Designing a minibinder against an ABM domain-containing protein

An arginine projecting from a helix, with other arginines nearby, gave this site on the target, an ABM domain-containing protein, its character. The structures and binding effects described here, however plausible, were computed and never measured.

Target sequence: MTTAKPVIVHAGLRVKDGAADEFIKLASSVVEETRKEPGCVRYQLLQDVFDRQTFYFFEEYADENAYQEHRTKPYMTAFRPERERLLDKYLGVRIMSERFIS

Starting binder, 93 residues: GVDPYLFDEIILDYLFNPDDPKLKKYYEKARKRFYSDIAKLSDEEAIKILRILIKLVERRMEEMPEIREQLKKIRDDLEKVLKEREKRFAKSQ

In silico complex, binder last:
Amino acid sequence: MTTAKPVIVHAGLRVKDGAADEFIKLASSVVEETRKEPGCVRYQLLQDVFDRQTFYFFEEYADENAYQEHRTKPYMTAFRPERERLLDKYLGVRIMSERFIS
Amino acid sequence: GVDPYLFDEIILDYLFNPDDPKLKKYYEKARKRFYSDIAKLSDEEAIKILRILIKLVERRMEEMPEIREQLKKIRDDLEKVLKEREKRFAKSQ
Repeated sequence: MTTAKPVIVHAGLRVKDGAADEFIKLASSVVEETRKEPGCVRYQLLQDVFDRQTFYFFEEYADENAYQEHRTKPYMTAFRPERERLLDKYLGVRIMSERFIS
Repeated sequence: GVDPYLFDEIILDYLFNPDDPKLKKYYEKARKRFYSDIAKLSDEEAIKILRILIKLVERRMEEMPEIREQLKKIRDDLEKVLKEREKRFAKSQ
């Protein structure tokens, strides 16, 4: 019997004009590594179809510990300064748990 | 090492989700860890990390008026520590 409570994260950002291709390359490497983590259920980089500088990360982790472990990975530590360098605007974050009633 | 970008992210997680007791707990733990780790560093190293984090927090203050007051409190605490380390470092030169 499991009591795990999945953690769902939606984060958004807009990158600087001309930075989209570089951001996709950098973020794609992070997506690839993150998907290898045993506690990662889903990790997606999404690009807005109309505003090509706007991106979202849709993430799911098995539990809070898995989420916190992800955040300390070397590739995340390396990514954050590069993300900040390319950043135009931070669009916010939502940390959520699934609600289901049957 | 000490990662000011991660702590900035944890600050934002908490401030955008203030009613989540788990995020408050994570923030409080991360804050204690950050200051403990900073205290173990040389003045020069601590100054570099504090300046990075203060710049990040100040940028968030400009962009995010809904959490600006809480960010200001965090920035002021960081600035106090930075000034103490800068003064100590200057005396050691």

That arginine was target R80. Binder Y5 and L6 lay against it and D3 paired with its charge, while binder E9 formed salt bridges to target R71, R80 and R83. The binder's first helix also reached target strand residues Y90, V93 and I95, and its third helix faced target E84. Each variant was made from the best design so far, called the parent sequence, and all mutations were in the binder.

The first variant combined Y5F, L6F, F16Y and K22E, and I'd call it a predicted loser for binding. In the first helix, F5 kept the tyrosine's contacts, F6 added target R71, and Y16 added target G92 beside V93. Position 22 had no steady partner either way. Elsewhere, binder N17 gained a hydrogen bond to the target backbone, but binder D8 came near the like-charged target E84, and binder E9 and R59 lost some packing. Those costs may have outweighed the gains.

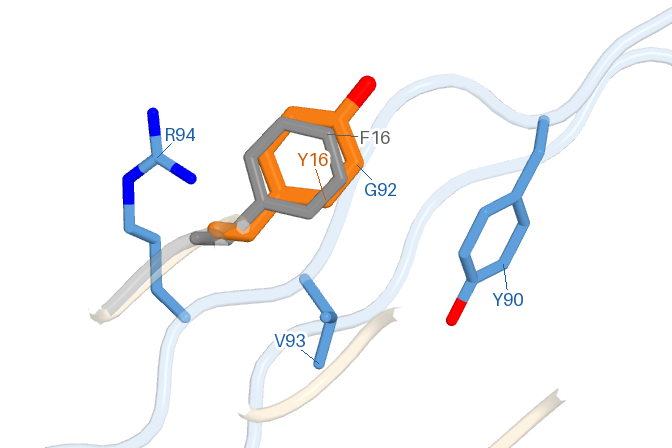
F16Y is shown near target Y90, G92, V93 and R94, with the old side chain gray, the new one orange and target residues blue. The close-ups each come from a single predicted structure, whose polar contacts are dashed; the text goes by what most predictions agree on, which may be fewer bonds.

For D13E with K22R, the model expected binding to hold. The longer acid at position 13, in the first helix, preserved the hydrogen bond to target Y67 and the salt bridge to R71, and reached V93 as well as I95. Binder R22 only grazed target S97. Both mutations conserved charge and seemed tolerated, but the parent sequence stayed unchanged.

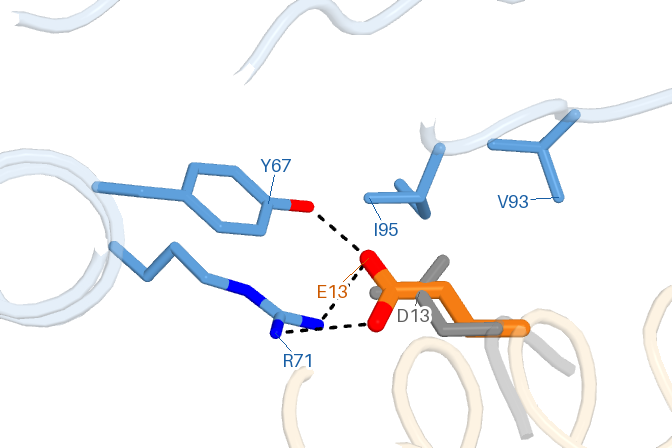
D13E is shown with target Y67, R71, V93 and I95.

The binder bearing R60E and M64D was predicted to engage the target far less tightly than the parent sequence. R60, in the third helix, had formed a salt bridge with target E84, and M64, in the following loop, had rested on target Y90. The variant could not be placed reliably, so its contacts were unknown. Plausibly, one new acid repelled E84 and the other made a poor partner for an aromatic ring.

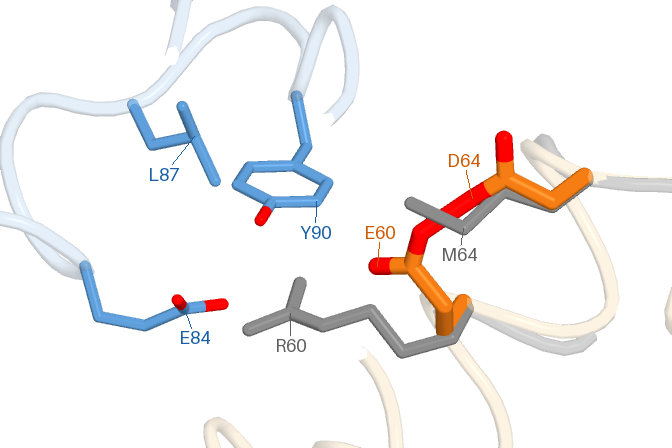
R60E and M64D are overlaid on the parent's pose, near target E84, L87 and Y90.

I'd call the next pair, E9I and D13E, a loser for predicted binding. Isoleucine could not replace the salt bridges from binder E9 to the target arginines, and merely brushed R71, R83 and Y90. Binder E13 made the same contacts as in the earlier neutral variant, which pointed to the lost charge at position 9 as the likelier cause.

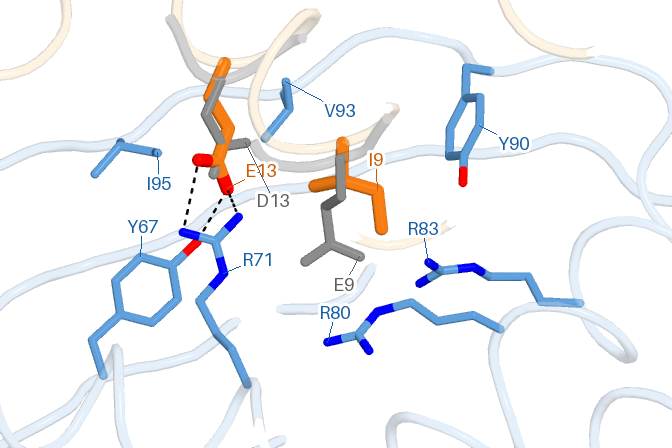
E9I and D13E are shown among target Y67, R71, R80, R83 and nearby strand residues.

For Y26L with R59Y, the model expected binding to fall sharply. Y26, in the second helix, had leaned on target Q68. R59, in the third, had paired with target E84, lain against L87 and hydrogen-bonded to the backbone of L87 and D88. No trustworthy arrangement emerged for the variant. Tyrosine lacks arginine's charge and its spread of hydrogen-bond donors, a plausible explanation, although Y26L may have contributed.

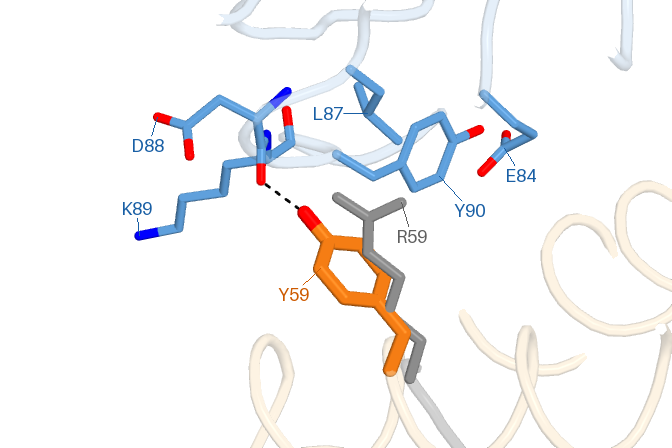
R59Y is shown beside target E84, L87, D88, K89 and Y90.

With E9K and M64L, the binder was modelled as engaging less tightly than the parent sequence. L64 kept methionine's contact with target Y90, but K9 gave up the salt bridges and set a positive charge near target R71. As with isoleucine, removing the acid from this basic patch probably did the damage.

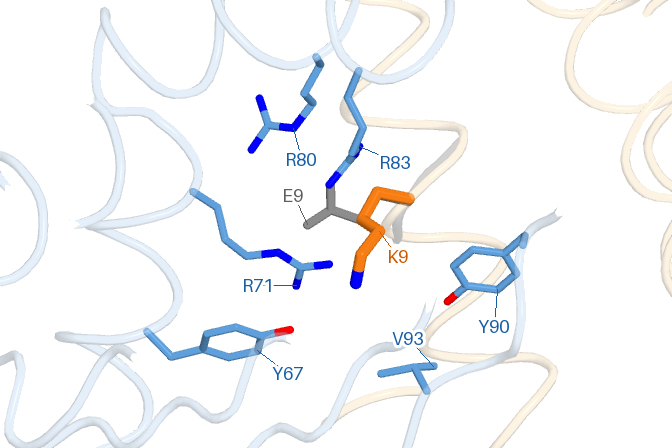
E9K is shown with target residues including R71, R80 and R83.

E9D, D13E, D19E and L23P came together, and I'd call the set a predicted winner. The shorter D9 kept salt bridges to target R80 and R83 while releasing R71, which binder E13 still engaged, along with Y67, V93 and I95. Loop position 19 had no steady partner, and P23, in the second helix, lost leucine's contact with target I95. Binder N17 gained a hydrogen bond to the target V93 backbone, and binder D8 approached target E84, but both shifts had also appeared in the losing first variant. The contacts singled out no cause, and all four mutations entered the parent sequence.

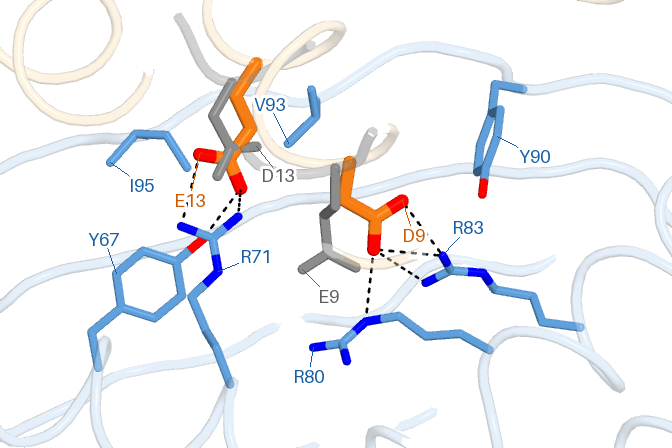
E9D and D13E are shown with target Y67, R71, R80, R83, Y90, V93 and I95.

For Y5Q with L56Y, binding was expected to drop steeply. Binder Y5 had spread across target R80, P81 and E84, and binder L56 had met E84 from the third helix. The model found no dependable placement afterward. Glutamine may have offered too little nonpolar surface, or the bulkier tyrosine may have crowded E84.

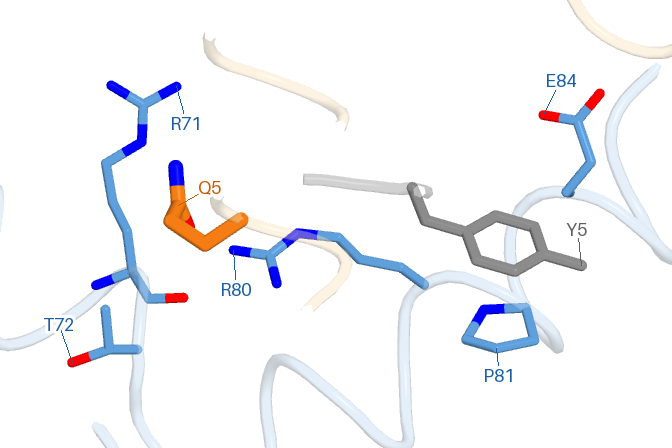
Y5Q is overlaid on the parent's pose, near target R80, P81 and E84.

The binder carrying K22R and Y26Q was predicted to engage more tightly than the parent sequence. In that parent, K22 hydrogen-bonded to target S97, and Y26 lay against target E64 and Q68. R22 kept the S97 bond and added one to the M96 backbone, while Q26 hydrogen-bonded to E64 and stayed against Q68. Binder N17 also settled onto target R94 and I95. The added polar contacts from the second helix may have helped, though K22R had earlier been part of a neutral pair. Both mutations were carried forward.

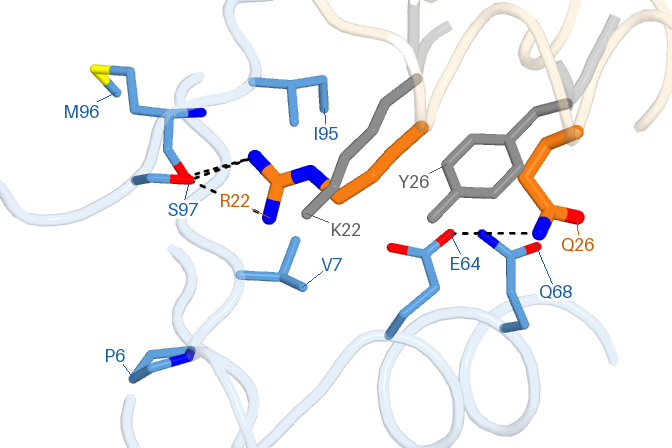
K22R and Y26Q are shown with target residues including E64, Q68, M96 and S97.

I'd call the combination of L12S, N17E, P23W and R59Y a heavy loser in the prediction. In the parent, binder L12 covered target Y90, P23 now touched target I95, and loop residue N17 hydrogen-bonded to the backbone of target V93 and I95. The mutations put all of these at risk, along with the salt bridge from binder R59 to target E84. Without a reliable structure the blame could not be divided, although R59Y had now featured in two large losses.

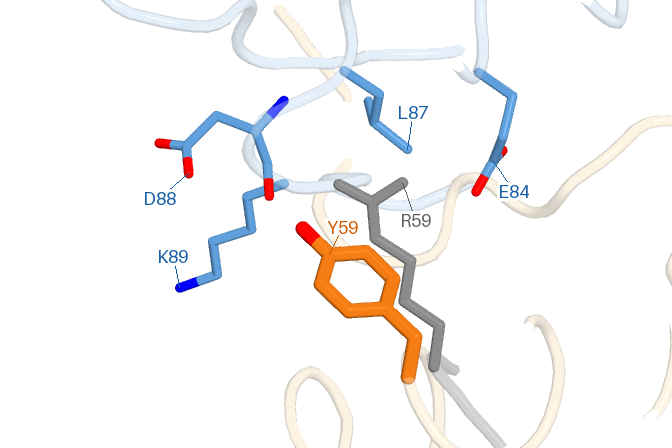
R59Y is overlaid on the parent's pose, beside target E84, L87, D88 and K89.

For Y5M with R59W, the model expected a large fall in binding. M5 still lay across target R80, P81 and E84. W59, however, only skimmed target E84, L87 and D88, without arginine's salt bridge or backbone hydrogen bonds. That contrast suggested position 59 was the main problem, with aromatic bulk unable to stand in for polar contacts.

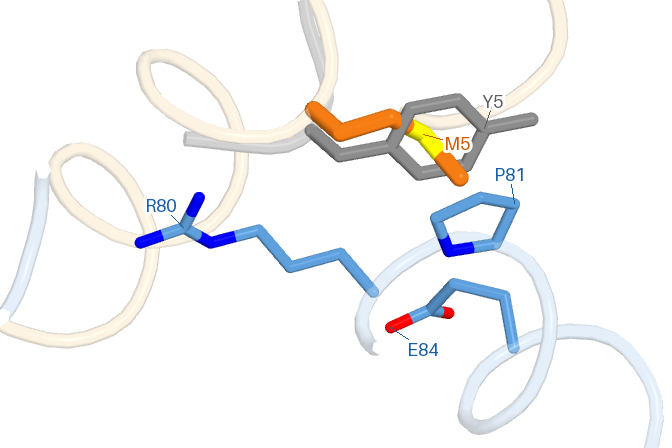
Y5M is shown against target R80, P81 and E84.

The binder bearing Q26N and A30S was computed to engage about as tightly as the parent sequence. The shorter N26 lost the hydrogen bond to target E64 and made only glancing contact with E64, Q68 and R71. Position 30, further along the second helix, had no steady partner before or after. The E64 bond thus appeared to be worth little, and neither mutation was kept.

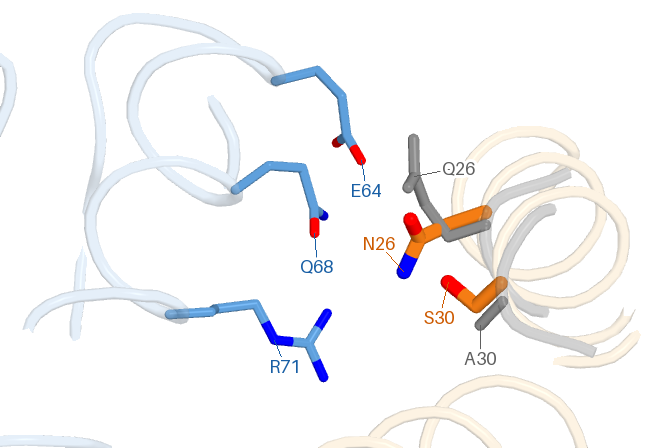
Q26N and A30S are shown near target E64, Q68 and R71.

I'd call F16L with Q26A a winner for predicted binding. L16, at the end of the first helix, gave up packing against target V93 but kept G92 and a backbone hydrogen bond to R94. A26 scarcely reached target E64 and Q68, while binder N17 gained a hydrogen bond to R94. Smaller side chains may have let the loop sit better against the strand, though the mutated residues' own contacts did not explain the gain. Both joined the parent sequence.

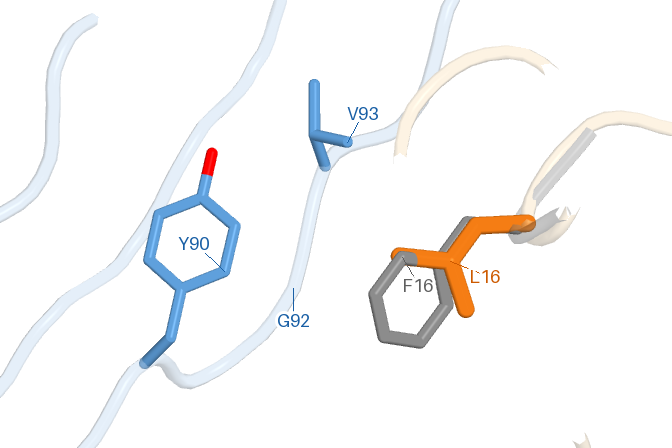
F16L is shown beside target Y90, G92 and V93.

For Y5L, N17R, D20S and L56K, the model expected binding to fall a long way. Binder N17 had been bonded along target V93, R94 and I95, whereas its loop neighbor D20 only grazed I95. Binder Y5 and L56 had both packed against target E84. No credible pose was obtained. Arginine may have been too long to reproduce asparagine's bonds, but altered packing at positions 5 and 56 could also have mattered.

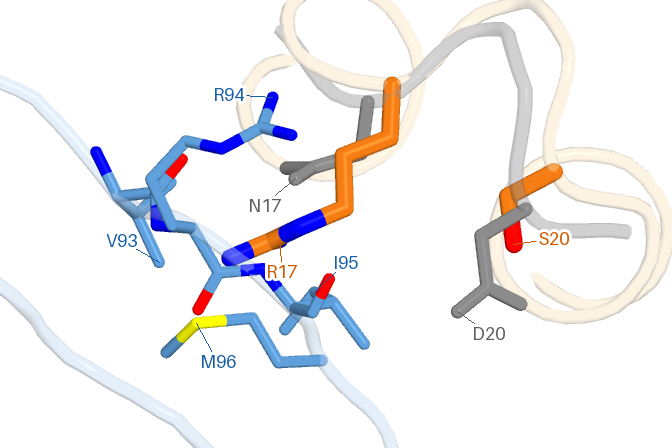
N17R and D20S are overlaid on the parent's pose, along target V93, R94, I95 and M96.

With D3Q and N17I, the binder was predicted to engage much less tightly than the parent sequence. D3Q removed the charge that had paired the binder's opening loop with target R80, and N17I removed the amide that had bonded to the target strand. Isoleucine's side chain cannot form hydrogen bonds. Either loss could have been responsible, and the variant's placement was too uncertain to say more.

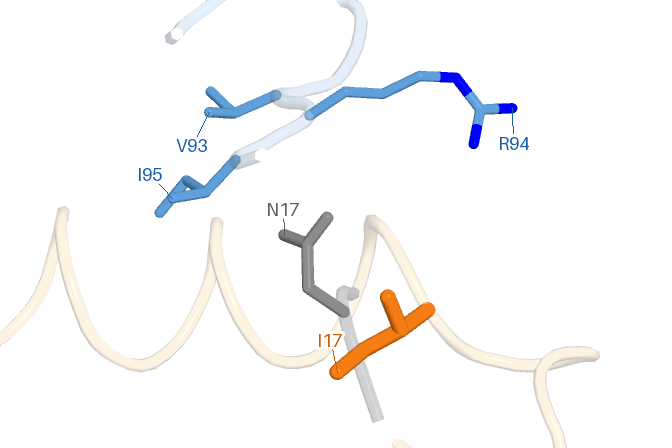
N17I is shown with target V93, R94 and I95.

I'd call D9N, L16Q, N17G and R59K together a predicted loser by a wide margin. N9 traded salt bridges for hydrogen bonds to target R83 and Y90, and Q16 and G17 made no steady contact with the strand. K59 kept the salt bridge to target E84 but lost the backbone bonds and L87 packing. Binder E13 also let go of target Y67, and binder R22 of target P6, though binder L6 gained target R71. The damage seemed spread across the interface.

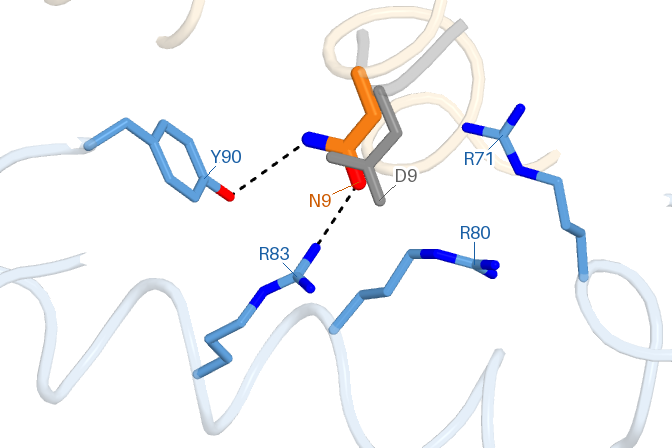
D9N is shown among target R71, R80, R83 and Y90.

The best design carried E9D, D13E, F16L, D19E, K22R, L23P and Y26A. Its interface was modelled with confidence, and its predicted binding was far better than that of the starting binder.

Final sequence: GVDPYLFDDIILEYLLNPEDPRPKKAYEKARKRFYSDIAKLSDEEAIKILRILIKLVERRMEEMPEIREQLKKIRDDLEKVLKEREKRFAKSQ

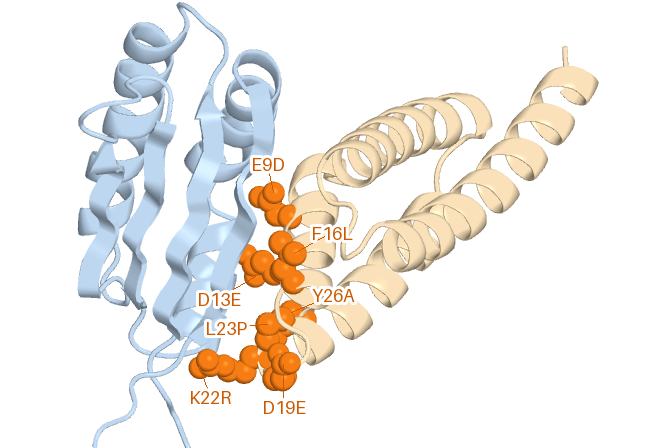
The final complex is shown with the target pale blue, the binder pale orange and side chains that differ from the start as orange spheres.

Overall, the predictions favored acids facing the target's arginines: binder D3 at R80, D9 at R80 and R83, and E13 at R71. They favored arginines at binder positions 59 and 60 opposite target E84, with R59 also bonding to backbone. Along the target's last strand and adjoining loop, they favored a small amide at binder position 17, supported by leucine at 16 and arginine at 22. The best design also kept nonpolar packing from Y5, L6, L12, L56 and M64, while position 26 needed no more than alanine. Because mutations always came in groups, these assignments remained inferences. The changes to avoid, on these predictions, were removing the acid at 9, replacing N17 or R59, and placing acids at 60 and 64.